# Side-chain changes in a minibinder against an AraC effector-binding domain

The target, an AraC effector-binding domain-containing protein from Flavobacteriaceae: MVNPQIVTIPETLLVGIHTNMSLTENKTFNLFSAFMPKRKTIKNLINTDVFEICIYKDGYFKNFNPNNTFTKWATLAVKNFENIPENMESFNIESGLYAKFIYKGLPQEIGGFMGYILGTWLPNSAYILDHRPHFNVLGDSYKSNDSESEEAIFIPIKRKTS

The starting design, a 71-residue minibinder: MTEEEKFIARRGLKFMAIILEIMLMQIDGKLNLTEFDPKKEEEAREYSLKFKEEIEEKMKIVKELYKEVDK

Structure prediction before any mutation:
Amino acid sequence: MVNPQIVTIPETLLVGIHTNMSLTENKTFNLFSAFMPKRKTIKNLINTDVFEICIYKDGYFKNFNPNNTFTKWATLAVKNFENIPENMESFNIESGLYAKFIYKGLPQEIGGFMGYILGTWLPNSAYILDHRPHFNVLGDSYKSNDSESEEAIFIPIKRKTS
Amino acid sequence: MTEEEKFIARRGLKFMAIILEIMLMQIDGKLNLTEFDPKKEEEAREYSLKFKEEIEEKMKIVKELYKEVDK
């Protein structure tokens, strides 16, 4: 049984690129292939952590279908929106409550971990999904050949009302 | 492969692994999203079942590709 840290994440300003995709038309490779070489053009960085952001329409998880579209962003966090590169856009994650999970397992087993979060942990928790972006943070230590490689998974939550 | 190329490949493979696992869990009735509409849940399950063999084949391919990226 894995328990997240319940945290409030402050407003986060991000710059990067985005695309619409679905589970059956996965464009993640194309998105990161376009983004990663252009990271050095982003100014005013807070750090070099990569934020992978998924924006789901209301009802996405209620009426799940692999063909349903969502928006994915590849971004870096910035101090302000001055000097945004020409082919990039700004994104703002508002302050809010998250369940933060640290994944340290094998890369190919992360699907089971996500299934645990959504299918076991969340239903048995005091929380429900909040309608805000989901995101993951990958820092400098993220490498496949390092057993201490980590991915921070942030699930937007709110307390169940009584 | 450079470290940047490995990073990119892993993001693509990771998301493919997540997608395929969720679809298999849905087919097996192991994915319990508390807000599912029963009629929509059945439609989604029927859709995923059409591709079950393809999903299972792609899972094997994804696992093999991870091994190649990590060489």
């Amino acid at each position: 049984m894995v328990n997240p840290q319940i945290v409030t994440i402050p407003e986060t300003l991000l710059v990067g690129i985005h695309t619409n995709m679905s589970l059956t038309e996965n464009k993640t490779f194309n998105l990161f292939s376009a983004f990663m070489p252009k990271r050095k053009t982003i100014k005013n960085l807070i750090n070099t952590d990569v934020f992978e952001i998924c924006i789901y329409k209301d009802g996405y998880f209620k009426n799940f279908n692999p063909n349903n579209t969502f928006t994915k962003w590849a971004t870096l966090a910035v101090k302000n929106f001055e000097n945004i590169p020409e082919n990039m856009e700004s994104f703002n994650i508002e302050s809010g409550l998250y369940a933060k999970f640290i994944y340290k397992g094998l890369p190919q087993e992360i699907g089971g971990f996500m299934g645990y979060i959504l299918g076991t942990w969340l239903p048995n928790s005091a929380y429900i999904l909040d309608h805000r972006p989901h995101f993951n943070v990958l820092g400098d230590s993220y490498k496949s050949n390092d057993s201490e490689s980590e991915e921070a998974i942030f699930i937007p939550i709110k307390r169940k009302t009584s | 492969m450079t470290e940047e190329e490995k990073f990119i490949a892993r993001r693509g493979l990771k998301f493919m692994a997540i997608i395929l696992e969720i679809m298999l869990m849905q087919i097996d009735g192991k994915l319990n999203l508390t807000e599912f509409d029963p009629k929509k849940e059945e439609e989604a399950r029927e859709y995923s079942l059409k591709f079950k063999e393809e999903i299972e084949e792609k899972m094997k391919i994804v696992k093999e590709l991870y091994k190649e990226v990590d060489k």

The binder laid two helices and their connecting loop against the target. Helix 1 ran from the target's Phe32 and Met36, past its acidic Glu52 and Glu151, toward its Phe64. The loop lay near the target's Phe61, and helix 2 reached its Pro66 and Gln108.

All structures and binding outcomes here were computed, not measured. Each mutant was made from, and compared with, the incumbent, the best design so far.

## Helix 1 and the region around the loop

The first mutant changed Glu4 to His and Glu21 to Asp, and predicted affinity was lower. In helix 1, Glu4 had formed a salt bridge with the target's Arg39, while Glu21 lay against its Gly111 and Gly112. The mutant could not be placed reliably on the target, and neither change could be blamed alone.

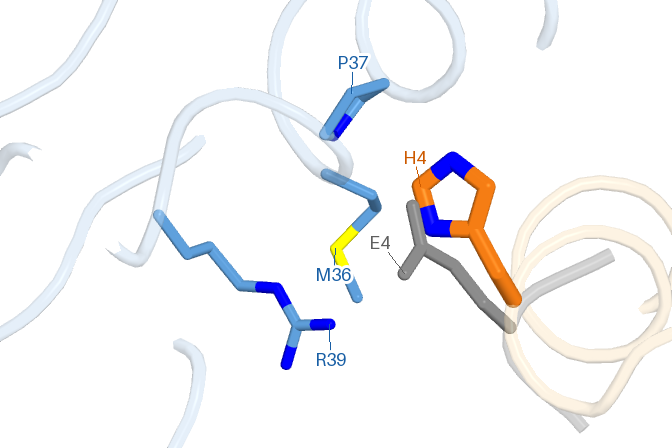
Glu4 to His near target Met36, Pro37 and Arg39, with the old side chain gray, the new one orange and target residues blue. Throughout, dashed lines are the polar contacts of just the one model drawn; only those that persist from model to model count as bonds in the text.

Changing Glu41 to Leu left predicted affinity about the same. Neither side chain made lasting contact with the target from this helix 2 position.

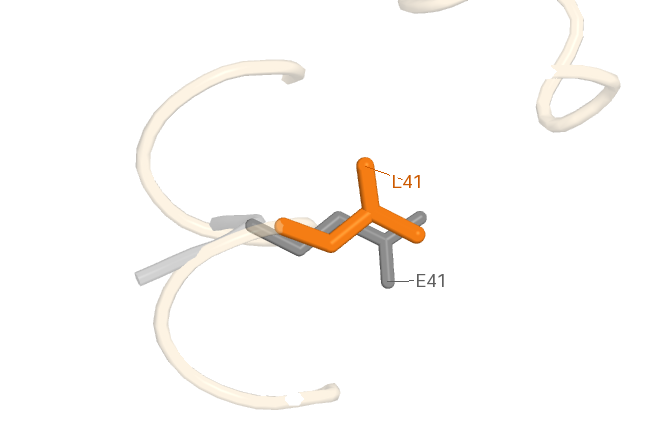
Glu41 to Leu, with no target residue close enough to show.

Asp37 to His also made little difference to predicted affinity. This loop residue only grazed the target's Lys62 and Asn63 as aspartate, and Lys62 alone as histidine.

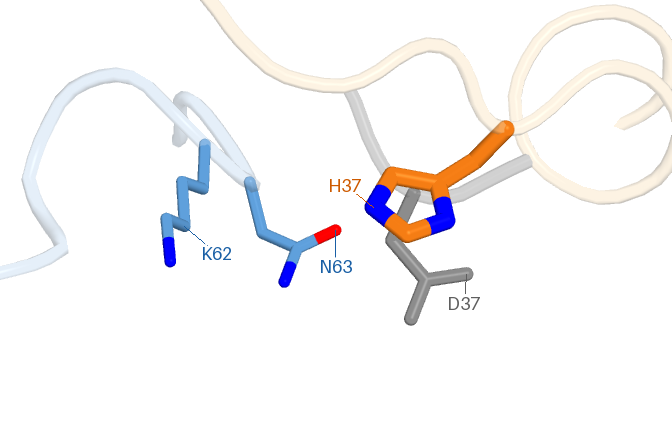
Asp37 to His near target Lys62 and Asn63.

With Ala44 to Tyr, predicted affinity held level. The ring reached from helix 2 to the target's Pro66, but the binder's loop lost contacts with target Phe61 and Lys62, perhaps cancelling any benefit.

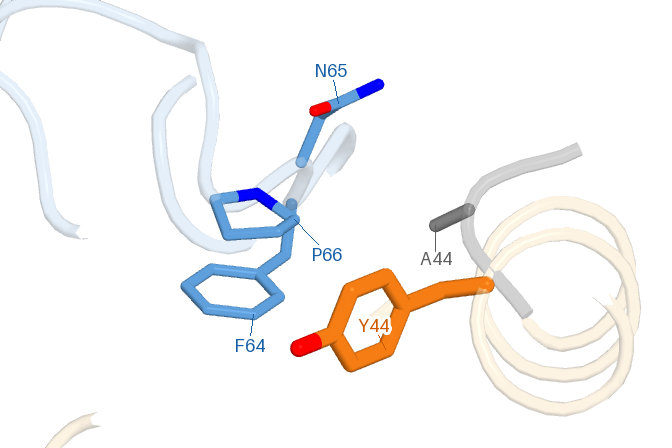
Ala44 to Tyr beside target Phe64, Asn65 and Pro66.

## The target-facing side of helix 1

Phe15 to Ser raised predicted affinity, and this mutant became the incumbent. Phenylalanine had rested against the target's Leu23, Phe70 and Lys72, whereas serine hydrogen-bonded to its Asn26, Thr28 and Lys72. With those polar partners available, a small hydroxyl apparently suited the spot better than a bulky ring.

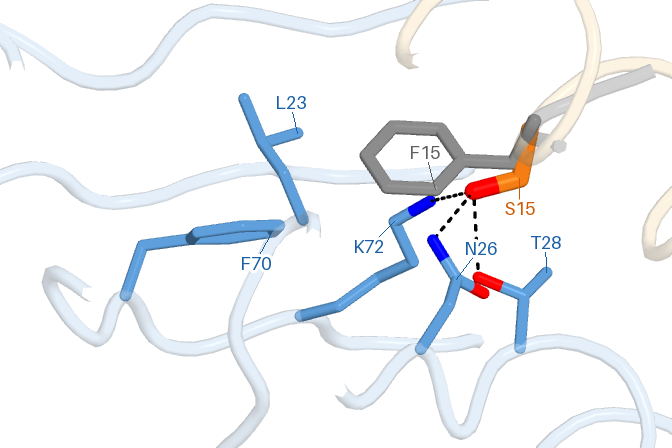
Phe15 to Ser among target Leu23, Asn26, Thr28, Phe70 and Lys72.

Pairing Ile8 to Leu with Glu21 to Arg lowered predicted affinity. Arg21 kept both target glycine contacts, but Leu8 lost the target's Met36, and the binder's Glu4 lost its salt bridge. Leucine's different branching may have unsettled that end of the helix, although neither change was tested alone.

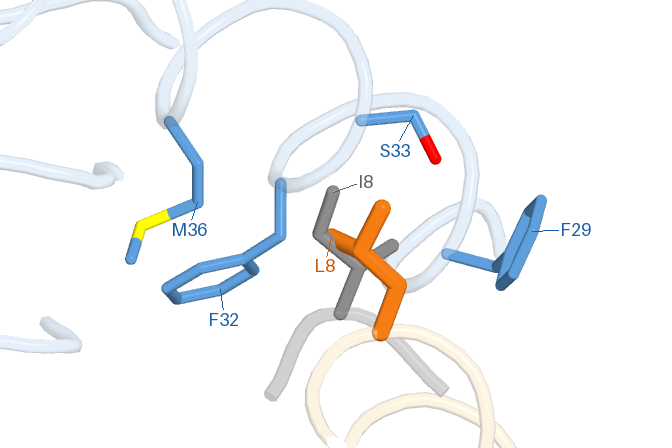
Ile8 to Leu against target Phe29, Phe32, Ser33 and Met36.

Predicted affinity was higher with Ile19 to Ser, which was carried forward. Serine kept the contact with the target's Leu23 and added a hydrogen bond to its Asn26, as did the backbone of the binder's Ser15. The smaller side chain probably let the helix settle closer.

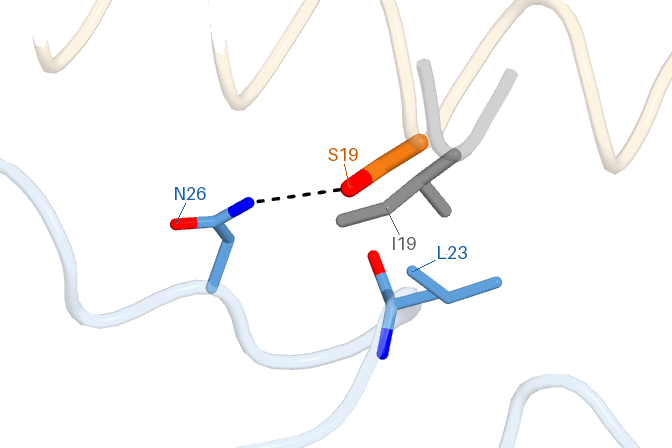
Ile19 to Ser beside target Leu23 and Asn26.

## Contacts along both helices

Ala44 to Ile produced no clear shift in predicted affinity. Both residues touched the target's Asn65, so the added bulk found no new partner.

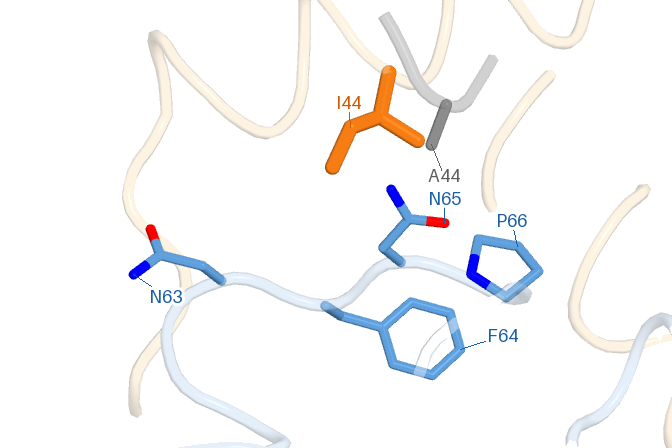
Ala44 to Ile near target Asn63, Phe64, Asn65 and Pro66.

After Lys63 to Arg, predicted affinity stayed about where it was. Either long, positive side chain lay against the target's Gln108 from helix 2.

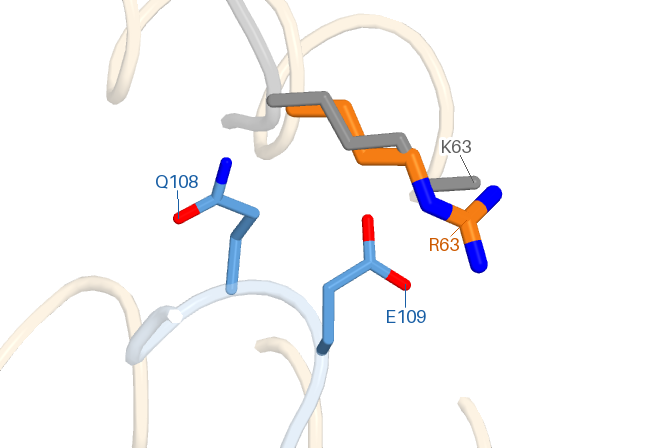
Lys63 to Arg near target Gln108 and Glu109.

The Arg11 to Ala mutant roughly matched the incumbent in predicted affinity. Alanine still touched the target's Phe32 but gave up its Leu138 and the salt bridges to its Glu52 and Glu151. Those bridges may have contributed little overall, since pairing charges also means stripping water from them.

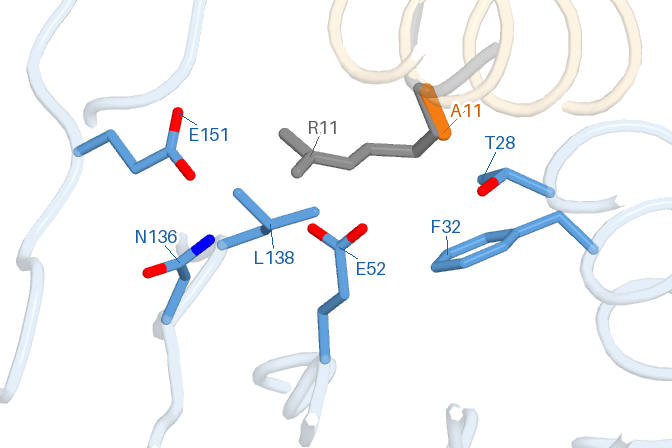
Arg11 to Ala near target Phe32, Glu52, Leu138 and Glu151.

Changing Glu21 to Leu gave lower predicted affinity. Leucine kept the target's Gly111 but lost Gly112, and contacts elsewhere with target Pro66 and Gln108 disappeared. Glycines offer mostly backbone, which may be a poor match for a wholly nonpolar side chain.

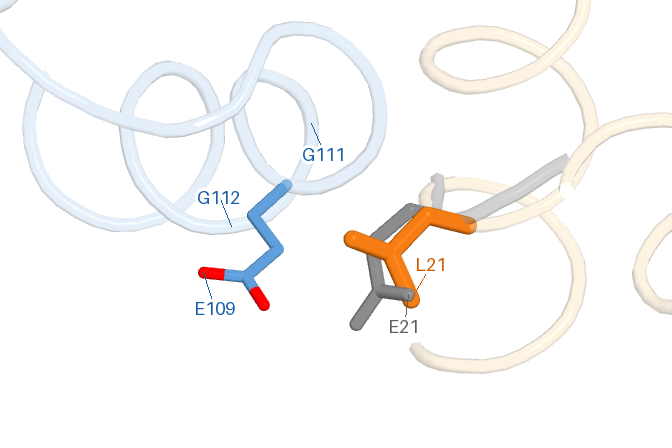
Glu21 to Leu near target Glu109, Gly111 and Gly112.

Predicted affinity fell with Ser19 to Gln. Glutamine hydrogen-bonded to the backbone of the target's Leu23 instead of to Asn26, and the binder's Ser15 lost its backbone bond to that asparagine. The longer side chain seemed to undo the close fit that serine allowed.

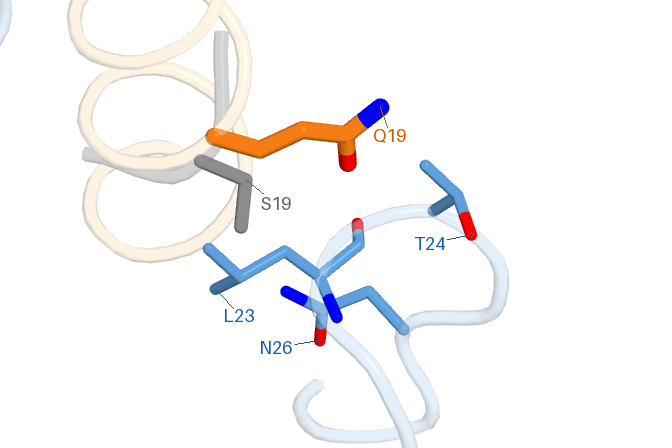
Ser19 to Gln beside target Leu23, Thr24 and Asn26.

Tyr66 to Leu gave higher predicted affinity and a new incumbent. Near the end of helix 2, leucine covered the target's Pro107 and Gln108 as tyrosine had, and the binder's Lys14 and Lys67 joined that patch. Removing the ring may have given these neighbors room to approach.

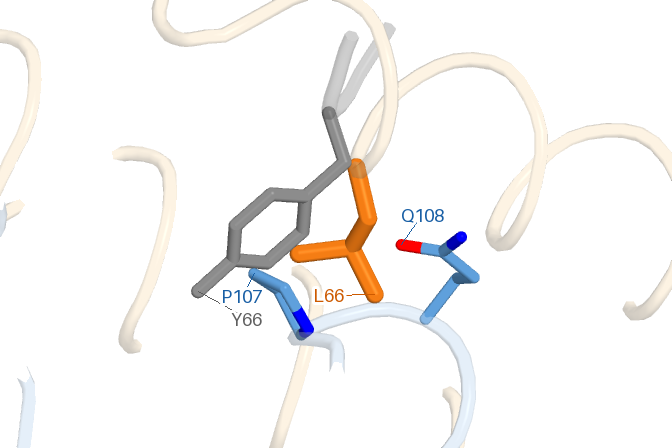
Tyr66 to Leu against target Pro107 and Gln108.

## The loop and the helix turns beside it

Together, Ser19 to Ala and Leu31 to Ala left predicted affinity essentially unchanged. Ala19 still touched the target's Leu23 but lost the bond to its Asn26, while Ala31 in the loop let go of target Phe64. This suggested that small size mattered more than the hydroxyl at position 19, though the second change clouded the comparison.

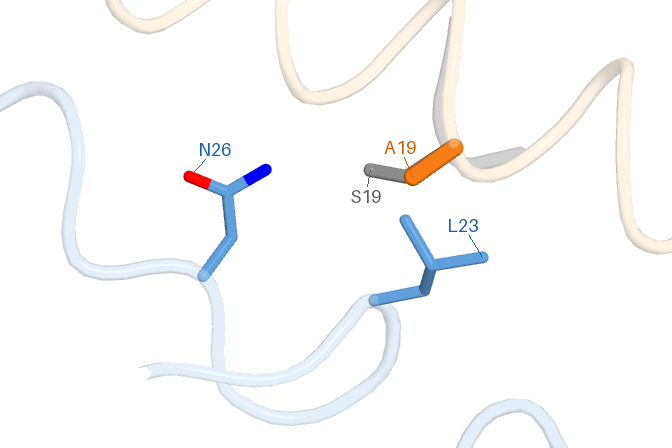
Ser19 to Ala beside target Leu23 and Asn26.

A mutant combining Gln26 to Val with Ser48 to Leu had higher predicted affinity, and both changes were kept. Val26 in helix 1 retained the contact with the target's Phe64, and Leu48 in helix 2 settled onto its Pro66, which serine had only brushed. Nonpolar side chains plausibly suited both rings, but the credit could not be divided.

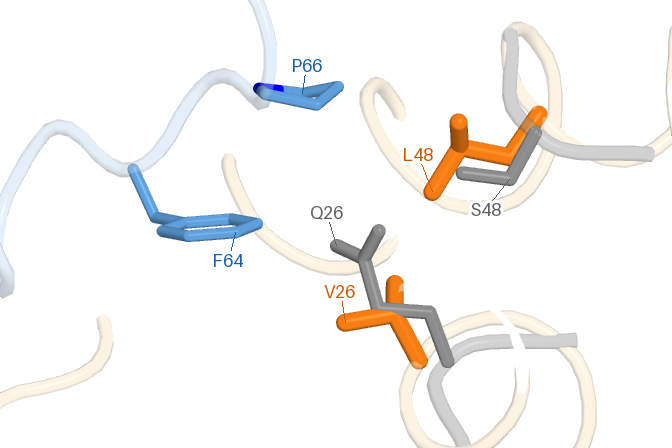
Gln26 to Val and Ser48 to Leu beside target Phe64 and Pro66.

With Phe36 to Trp, predicted affinity dropped. Phenylalanine had nestled against the target's Phe61 and Phe64, but tryptophan held neither, and the binder's Asp37 lost its backbone hydrogen bond to target Lys62. The larger ring probably displaced this stretch of loop.

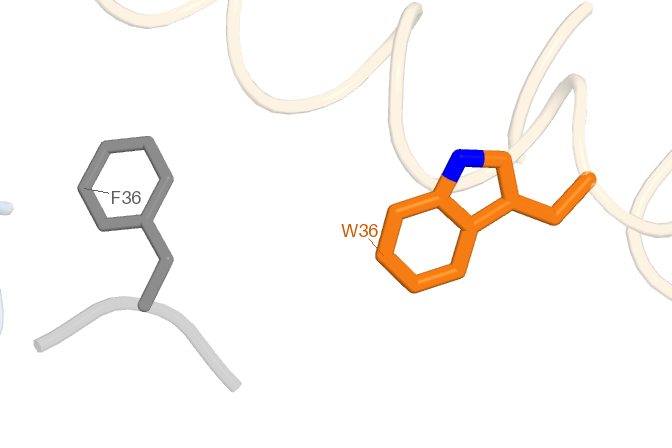
Phe36 to Trp, with the old binder overlaid on the new pose and no target residue close enough to show.

Glu21 to Thr barely moved predicted affinity. Threonine touched the target's Gly111 just as glutamate had, suggesting that the negative charge was dispensable.

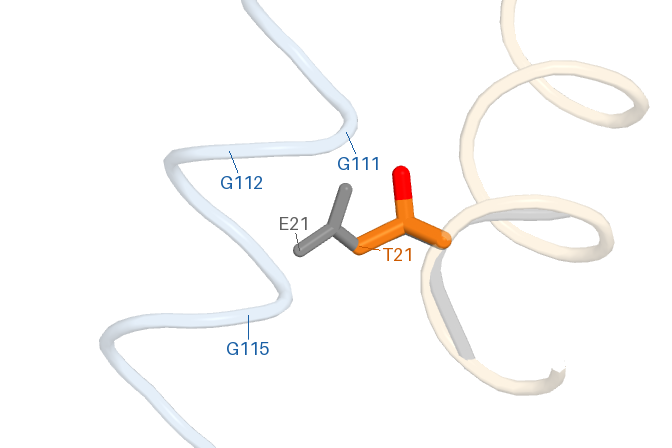
Glu21 to Thr near target Gly111, Gly112 and Gly115.

Combining Ser19 to Asp with Thr34 to Pro made predicted affinity much lower. Asp19 kept serine's target partners, Leu23 and Asn26, and Pro34 lost only a glancing contact with target Ile128. However, the binder's Ser15 lost its backbone bond, and its Leu31 and Phe36 slipped off target Leu118 and Phe61, respectively. A partly buried charge, a loop constrained by proline, or both could have been responsible.

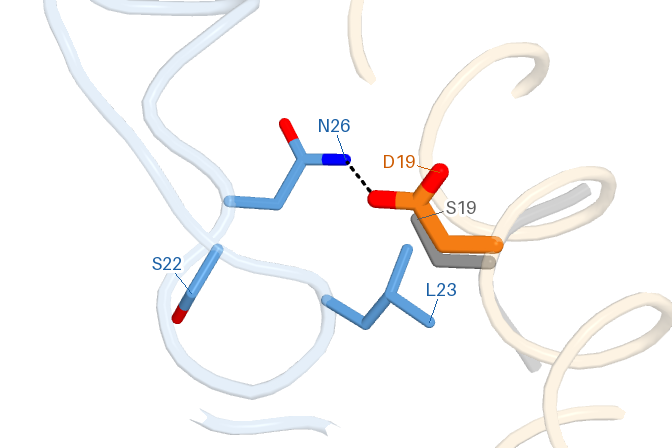
Ser19 to Asp beside target Ser22, Leu23 and Asn26.

For Glu21 to Lys, predicted affinity was similar to the incumbent's. Lysine kept the target's Gly111 and also reached its Gly115. Neither glycine offers a charged partner, which may explain why reversing the charge mattered so little.

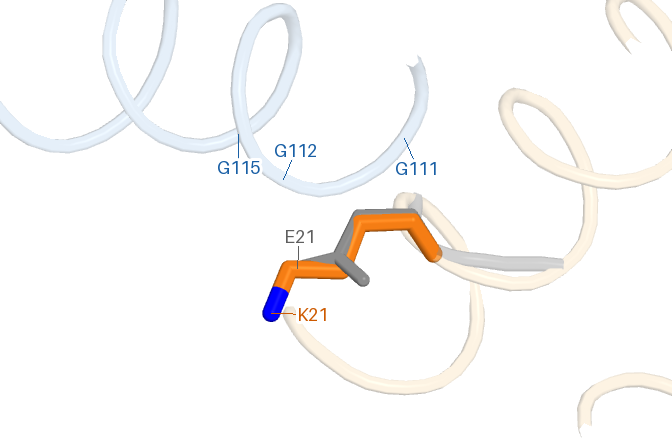
Glu21 to Lys near target Gly111, Gly112 and Gly115.

## The whole interface

The best design carried Phe15 to Ser, Ile19 to Ser, Gln26 to Val, Ser48 to Leu and Tyr66 to Leu. Its predicted affinity was much higher than the starting design's, and its interface was modelled with confidence.

Its sequence: MTEEEKFIARRGLKSMAISLEIMLMVIDGKLNLTEFDPKKEEEAREYLLKFKEEIEEKMKIVKELLKEVDK

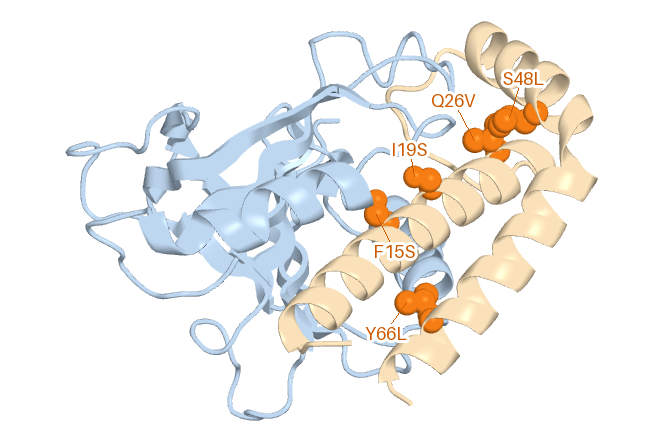
The final complex, with the target pale blue, the binder pale orange and side chains that differ from the start as orange spheres.

The predictions favored small, uncharged residues at binder positions 15 and 19, where serines bonded to the target's Asn26. They also favored leucine at 66 against the target's Pro107 and Gln108 and, as a pair, valine at 26 and leucine at 48 against its Phe64 and Pro66.

The binder's Phe7 and Ile8 covered the hydrophobic patch at target Phe32 and Met36, and its Phe36 fitted against target Phe61 and Phe64. Binder Glu4, Arg11, Lys14 and Lys63 supplied salt bridges, although Arg11 appeared replaceable. Binder position 21 accepted glutamate, threonine or lysine, and extra bulk at 44 brought no clear gain.

In the binder, the predictions argued against large side chains at 15 and 19, leucine at 21 and tryptophan at 36. They also disfavored three pairs: His4 with Asp21, Leu8 with Arg21 and, most strongly, Asp19 with Pro34.